The starting design is a 63-residue helical minibinder, and it finds no convincing way to sit on its target, a CPCC family cysteine-rich protein from Pseudomonadota. Nothing here has been assayed: all structures and effects on binding are a model's predictions.

Target: MAILEEFSGYWEPSPRWQGTAYARRRGFFEAHPEHCNGHVPCPACGYPTLRRRNSYDCCSLCGWEDDGQDDPWAHERWGGPNNNSLDQARENFEQTRCVWSLAERGNFSAWNEAVLFDPRAIEARDRICQAYDALMALARPAEIAAQWGKIDAMWSHWDDLEKAIRAEVDRAMKPSE

Starting binder: RRLREREREILERLIRRYFERFGSDESLEEAARGFYDYYRNFFDRYGLDPRDPEFYDLLREIR

Folding the sequences together gives this model.
């Protein structure tokens, strides 16, 4: 008998998250690596955005820095690099589409704060979420690949929006002539 | 060498990310402390000393 069997099992939600949209997407992407384009699900947002777990990869969508925290310890604040508990980050994501809440404004550089909380940025991240959600309805490899092409294009448009927001911040900080 | 290649790659990424996200007009010592306080878990996990000259060299180079 092996000392340790490798569990490639499904993520099991704590009671708090059962029946939620988070649990549906997290559970789906955990069970369907063929839909994830070589990524693994982020424990905070549930979308397939990480290269691997437990490596301090930062989720490009929500900003969670994966130090290996997950259920059943999601209620705990593990501290750096994440100030919020995983449960709090999951709740924040539903409002801001990042792991921080609007109440945390003032804690960031001007550029980063604008990119996190500008309504256009929040809406753009929500549209990317919808594009990831569409993967869950697809079964054929060609359709899944085509959907990832759309997701990649949306990330390119996100880059353009981020640059525009940063440029607006720069202009607002210059003295008026 | 005290940092392994993987540890150095992660640390460089974290330094860049931290100061881009939070900004810094602080002295090197204040920056090092703020970074350590934020990423204490990383230092503990890999057994890294925040007073190590290699860490300070990376801070000077990257931030």
């Amino acid at each position: 008998m092996a000392i340790l069997e490798e569990f490639s099992g499904y993520w099991e939600p704590s009671p708090r998250w059962q029946g939620t949209a988070y649990a549906r997407r997290r559970g789906f992407f955990e069970a369907h690596p063929e839909h994830c384009n070589g990524h693994v699900p982020c424990p905070a947002c549930g979308y397939p955005t990480l290269r691997r777990r437990n490596s301090y990869d930062c989720c490009s969508l929500c900003g969670w820095e994966d130090d290996g925290q997950d259920d059943p310890w999601a209620h705990e604040r593990w501290g750096g690099p994440n100030n919020n508990s995983l449960d709090q980050a999951r709740e924040n994501f539903e409002q801001t589409r990042c792991v921080w809440s609007l109440a945390e404004r003032g804690n960031f550089s001007a550029w980063n704060e604008a990119v996190l909380f500008d309504p256009r940025a929040i809406e753009a991240r929500d549209r990317i979420c919808q594009a990831y959600d569409a993967l869950m309805a697809l079964a054929r490899p060609a359709e899944i690949a085509a959907q990832w092409g759309k997701i990649d294009a949306m990330w390119s448009h996100w880059d353009d929006l981020e640059k525009a927001i940063r440029a607006e911040v720069d202009r607002a900080m210059k003295p008026s002539e | 060498r005290r940092l392994r290649e993987r540890e150095r790659e992660i640390l460089e990424r974290l330094i860049r990310r931290y100061f881009e996200r939070f900004g810094s007009d602080e002295s090197l010592e204040e920056a090092a402390r703020g970074f350590y306080d934020y990423y204490r878990n990383f230092f503990d996990r890999y057994g890294l000393d925040p007073r190590d000259p290699e860490f300070y060299d990376l801070l000077r180079e990257i931030r």

Each round alters the best design so far, the baseline.

## Round 1: position 46

Replacing tyrosine 46 with arginine, in the binder's second helix, makes predicted binding much stronger. The binder now docks, with Arg46 lying against target Leu4 and hydrogen bonding to Asn54. Arginine's long reach and hydrogen-bond donors probably suit that polar loop. This becomes the baseline.

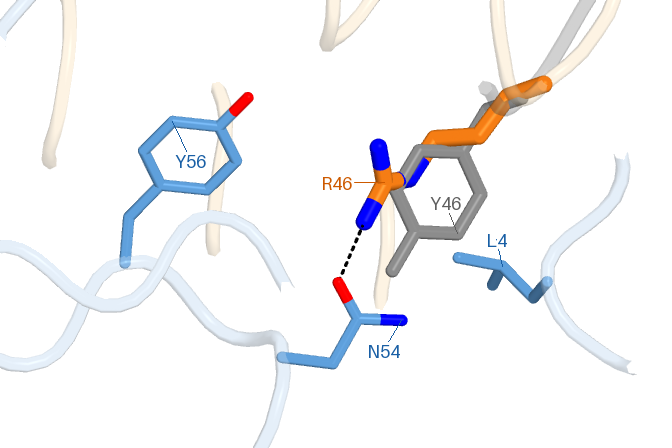
Tyrosine 46 (gray, superposed on the new pose) to arginine (orange), with target Leu4, Asn54 and Tyr56 in blue. Only one of the repeated predictions is pictured each time, with dashes for its possible hydrogen bonds; some don't hold up in repeat predictions, and the text doesn't count them.

## Round 2: positions 38, 42 and 45

Changing tyrosine 38 to histidine, phenylalanine 42 to glutamine and arginine 45 to lysine greatly reduces predicted binding. In the baseline, these second-helix residues cover target Gly80 and Pro81, Tyr56, and Trp78, respectively. The variant has no reliable pose, plausibly because it gives up aromatic packing surface.

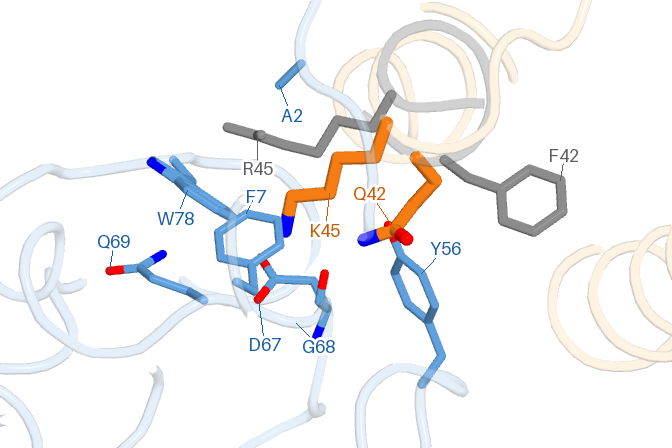
Arginine 45 to lysine and phenylalanine 42 to glutamine, overlaid on the baseline pose near target Tyr56, Asp67 and Trp78.

## Round 3: position 57

With aspartate 57 changed to glutamate in the binder's third helix, predicted binding is essentially unchanged. Neither acid makes lasting contact with the target, and the baseline stays.

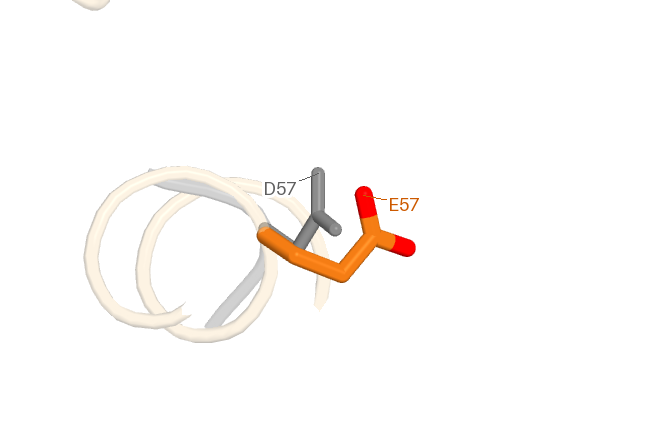
Aspartate 57 to glutamate, with no target residue nearby.

## Round 4: positions 6, 10 and 21

Arginine 6 to glutamine, isoleucine 10 to histidine and arginine 21 to tyrosine, all in the first helix, are together predicted to impair binding severely. Docking becomes uncertain. Arg6 had hydrogen bonded to the target backbone at Arg53 and Asn54, Ile10 had rested on Ser55 and Tyr56, and Arg21 had paired with Glu65. Any of these losses could contribute.

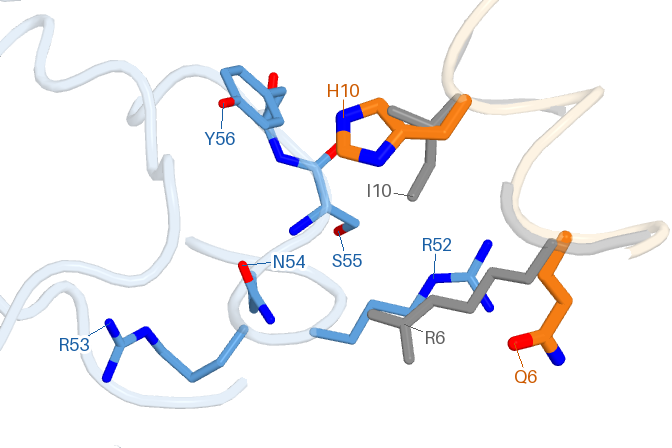
Isoleucine 10 to histidine and arginine 6 to glutamine, overlaid on the baseline pose beside target Arg52 through Tyr56.

## Round 5: positions 9 and 42

A variant with glutamate 9 to tyrosine and phenylalanine 42 to tyrosine scores below the baseline. Tyr9 grazes target Arg51, where the glutamate had no stable partner. Tyr42 keeps phenylalanine's packing and backbone hydrogen bond with target Tyr56, and binder Arg13 gains a salt bridge to target Asp57. These contacts do not explain the decline.

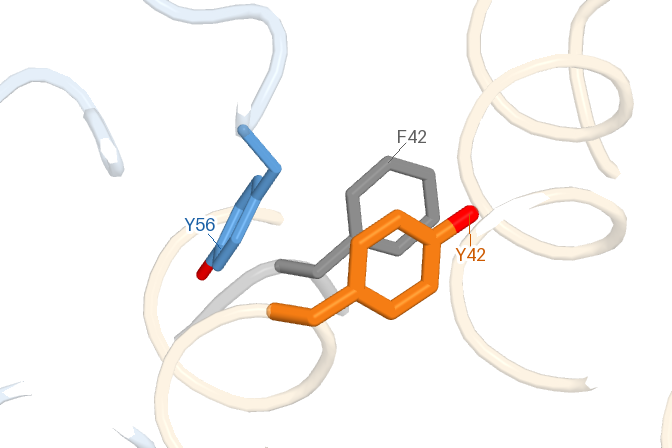
Phenylalanine 42 to tyrosine beside target Tyr56.

## Round 6: positions 13 and 42

Arginine 13 to valine with phenylalanine 42 to histidine gives far weaker predicted binding. The pose is no longer well defined. Valine cannot reproduce Arg13's side-chain hydrogen bond to the backbone of target Ser55, and histidine offers Tyr56 a smaller, more polar ring. Both may matter.

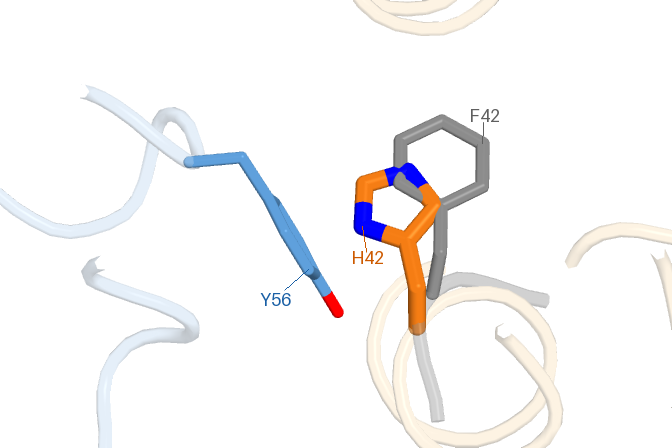
Phenylalanine 42 to histidine, overlaid on the baseline pose at target Tyr56.

## Round 7: position 4

Arginine 4 to threonine leaves predicted binding about the same. Neither residue engages the target steadily from this loop near the binder's N-terminus, and the replacement is not kept.

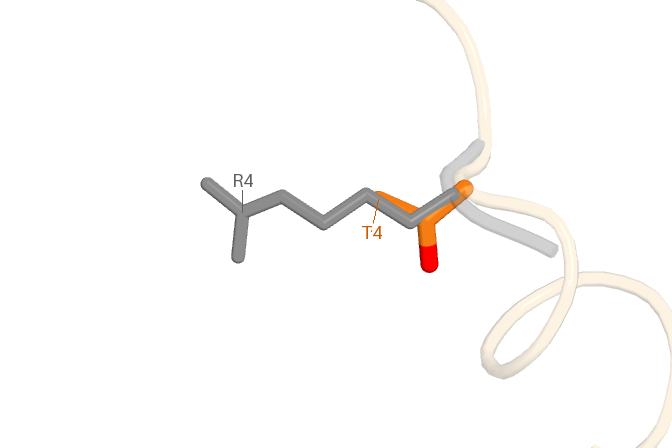
Arginine 4 to threonine, with no target residue in range.

## Round 8: positions 13 and 38

When arginine 13 goes to phenylalanine and tyrosine 38 to leucine, predicted binding is sharply reduced. Phe13 only brushes target Ser55 and Tyr56, without arginine's hydrogen bond. Leu38 scarcely reaches Gly80 and Pro81, a surface that seems better suited to a flat ring. The binder shifts, losing Arg17's packing on target Glu65 and Asn41's hydrogen bond to the Trp78 backbone.

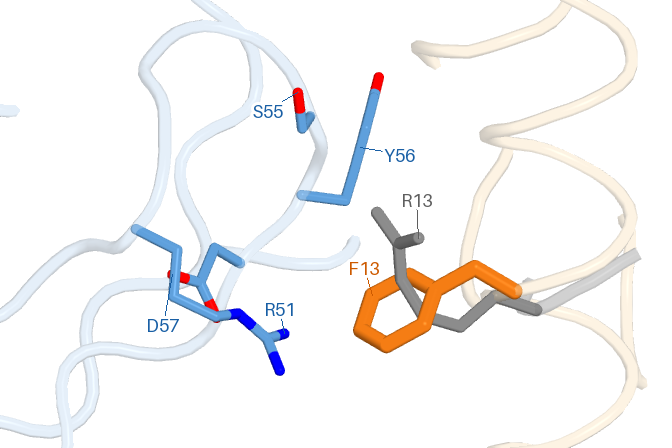
Arginine 13 to phenylalanine near target Arg51, Ser55, Tyr56 and Asp57.

## Round 9: positions 6, 14 and 41

Arginine 6 to glutamate, leucine 14 to isoleucine and asparagine 41 to histidine are jointly predicted to improve binding. Arg6 sat close to the like charge of target Arg52, whereas Glu6 forms a salt bridge with it. Ile14 still packs against target Tyr56, and His41 trades asparagine's backbone hydrogen bond for packing on Trp78.

The charge reversal is an attractive explanation, but the pose also moves and no replacement is tested alone. All three enter the baseline.

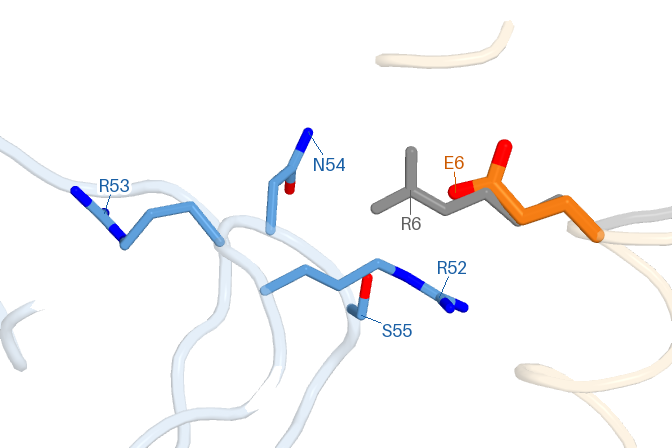
Arginine 6 to glutamate beside target Arg52, Arg53, Asn54 and Ser55.

## Round 10: positions 13 and 14

Taking arginine 13 to isoleucine and isoleucine 14 to threonine makes predicted binding much weaker. Ile13 loses hold of the target, and Thr14 still meets target Tyr56, though with less nonpolar surface. Binder Glu6 also parts from Arg52. Removing Arg13's charge near Arg52 apparently cannot make up for these losses, which include its hydrogen bond to Ser55.

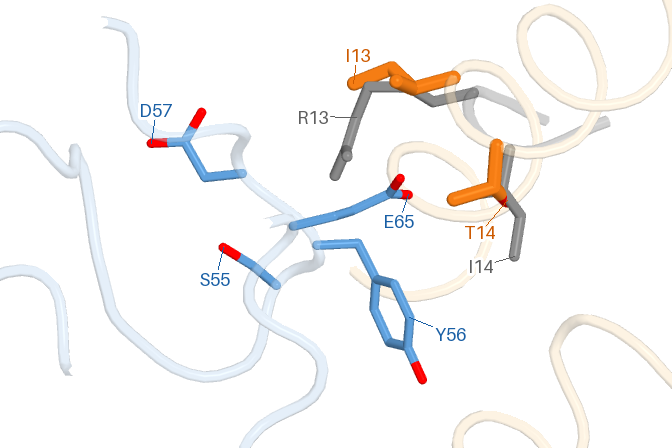
Arginine 13 to isoleucine and isoleucine 14 to threonine near target Ser55, Tyr56, Asp57 and Glu65.

## Round 11: positions 6 and 45

Glutamate 6 to methionine with arginine 45 to lysine reduces predicted binding. Lys45 lies on target Trp78 as arginine did. Met6 packs against target Arg52 but cannot pair with its charge, and binder Glu9 loses its own salt bridge there, so weaker charge pairing is the likelier cause.

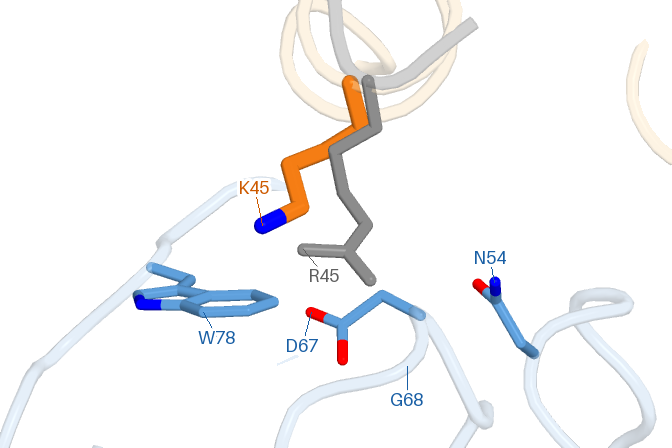
Arginine 45 to lysine near target Asn54, Asp67 and Trp78.

## Round 12: positions 9, 17 and 21

The combination of glutamate 9 to tyrosine, arginine 17 to asparagine and arginine 21 to proline scores far below the baseline. No dependable pose remains. Glu9 had paired with target Arg52, while Arg17 had bridged to Glu65, leaned on Cys58 and hydrogen bonded to the Tyr56 backbone. Arg21 had no persistent contact in this baseline, but proline may disrupt the first helix.

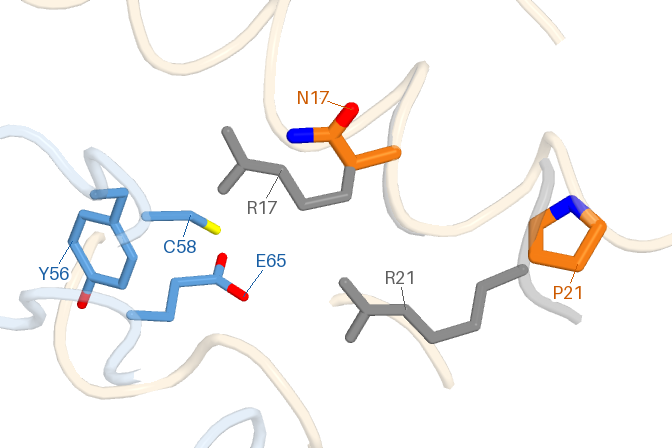
Arginine 17 to asparagine and arginine 21 to proline, overlaid on the baseline pose near target Tyr56, Cys58 and Glu65.

## Round 13: position 46

Arginine 46 to histidine alone is predicted to impair binding greatly. The hydrogen bond to the backbone of target Asn54 disappears, and neighboring Arg45 comes off Trp78. Like the original tyrosine, histidine seems a poor substitute for a long, flexible, charged donor.

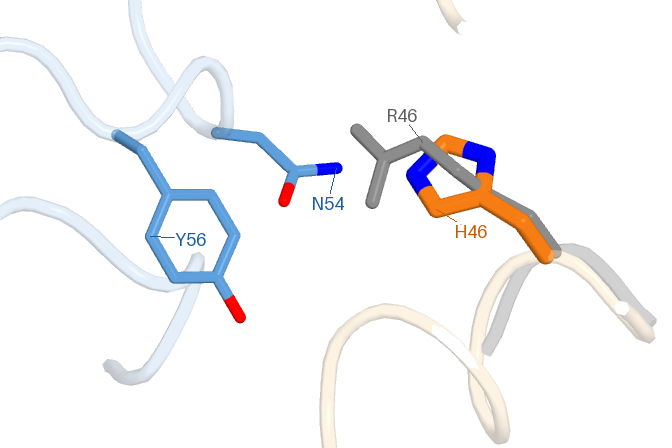
Arginine 46 to histidine near target Asn54 and Tyr56.

## Round 14: position 42

Predicted binding is far weaker with phenylalanine 42 to tyrosine on its own. The ring still meets target Tyr56, but the backbone hydrogen bond goes. Binder Glu6 and Glu9 both release Arg52, and Tyr39 stops packing on Glu65. The added hydroxyl may fit poorly here, which would also be consistent with round 5.

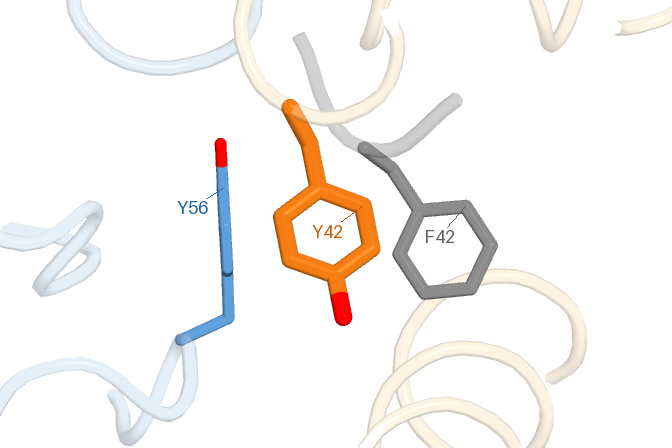
Phenylalanine 42 to tyrosine against target Tyr56.

## Round 15: positions 6, 39 and 46

Glutamate 6 to asparagine, tyrosine 39 to isoleucine and arginine 46 to leucine together reduce predicted binding heavily. The binder has no clear placement. Besides the links to target Arg52 and Asn54, it gives up Tyr39, which nestled among Tyr56, Glu65 and Pro81 and hydrogen bonded to Glu65. The blame cannot be apportioned.

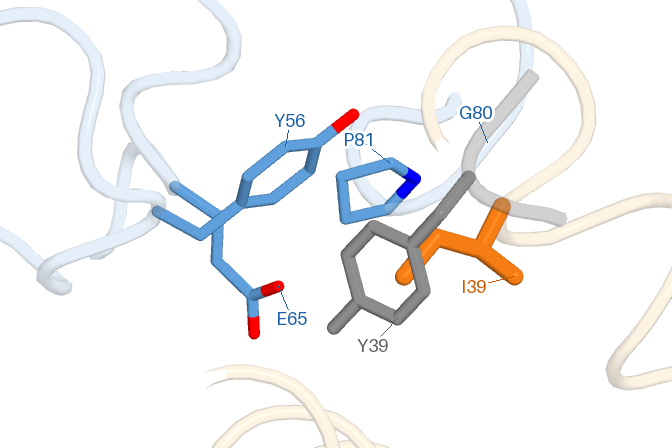
Tyrosine 39 to isoleucine near target Tyr56, Glu65, Gly80 and Pro81.

## Round 16: position 14

Trimming isoleucine 14 to valine weakens predicted binding. Valine still touches target Tyr56 but, one carbon shorter, probably fills the space less well. Binder Arg13 gains a salt bridge to target Asp57, while Glu6 loses its bridge to Arg52.

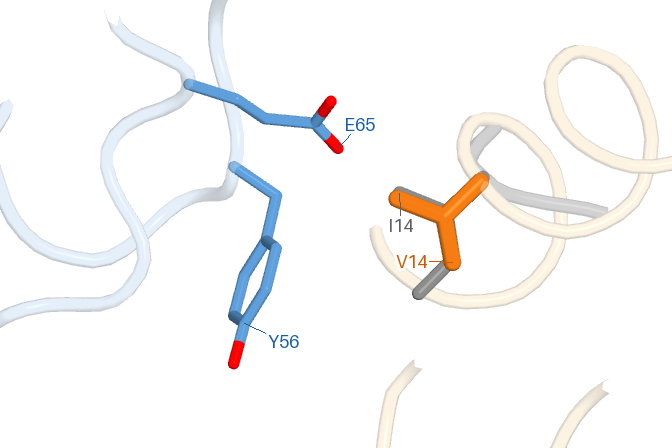
Isoleucine 14 to valine near target Tyr56 and Glu65.

## Round 17: positions 17 and 39

With arginine 17 to isoleucine and tyrosine 39 to leucine, the design scores far below the baseline. It no longer docks convincingly. The original residues converge on target Glu65 from the first and second helices, and neither aliphatic replacement can offer that carboxylate a charge or a hydrogen bond.

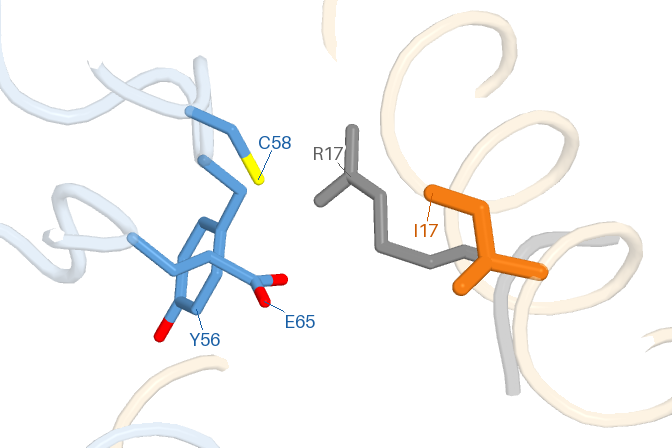
Arginine 17 to isoleucine, overlaid on the baseline pose near target Tyr56, Cys58 and Glu65.

## Round 18: positions 20 and 45

Glutamate 20 to arginine with arginine 45 to asparagine improves predicted binding. Position 20, in the first helix, has no regular target partner either way. Asn45 only skims target Asp67 and Trp78, giving up arginine's packing. Binder Arg13 gains the bridge to target Asp57, but that also appeared in lower-scoring variants, so the contacts leave the gain unexplained. Both replacements are kept.

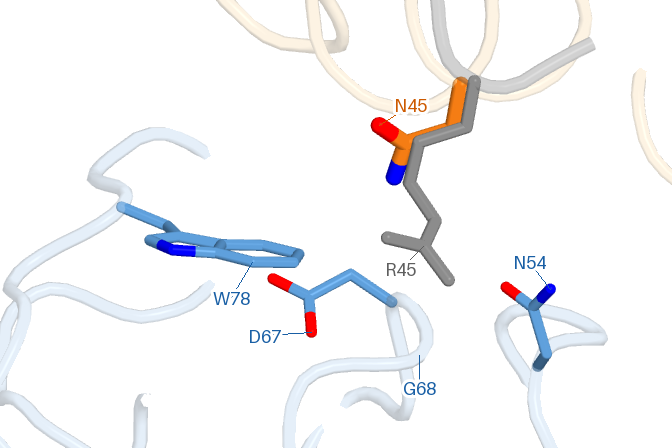
Arginine 45 to asparagine near target Asn54, Asp67 and Trp78.

## What this target wants

The round 18 design is the best overall, with a confidently modelled interface and far stronger predicted binding than the start. It carries Glu6, Ile14, Arg20, His41, Asn45 and Arg46.

Final binder: RRLREEEREILERIIRRYFRRFGSDESLEEAARGFYDYYRHFFDNRGLDPRDPEFYDLLREIR

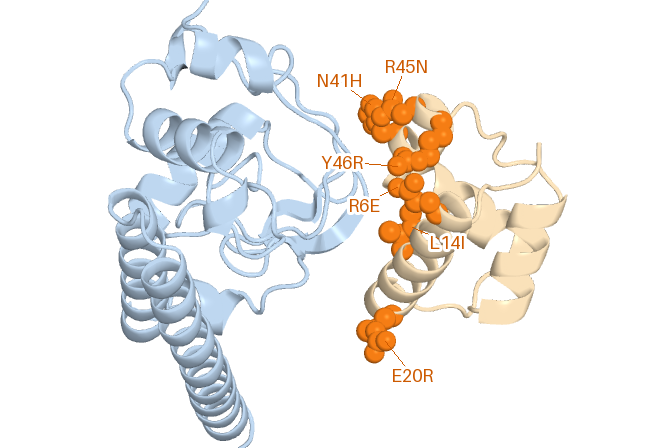
The final complex, with the target pale blue, the binder pale orange and the changed side chains as orange spheres.

The predictions favor nonpolar packing around target Tyr56, supplied by binder Ile10, Ile14, Phe42 and the ring of Tyr39. Beside this core, binder Tyr38 covers Gly80 and Pro81, and His41 rests on Trp78.

Around the rim they favor long donors and complementary charges. Binder Arg46 reaches the Asn54 backbone, Arg13 the Ser55 and Tyr56 backbone and Asp57, and Arg17 the Tyr56 backbone and Glu65, which also accepts a hydrogen bond from Tyr39. Target Arg52 appears to prefer acidic neighbors, although in the final pose its salt bridge is with Glu9 rather than Glu6.

Single replacements argue against tyrosine or histidine at binder position 46, tyrosine at 42 and valine at 14. Combined replacements suggest, less firmly, against removing the arginines at 13 and 17 or the tyrosines at 38 and 39. Binder positions 4 and 57 tolerate the changes tried, with no predicted gain.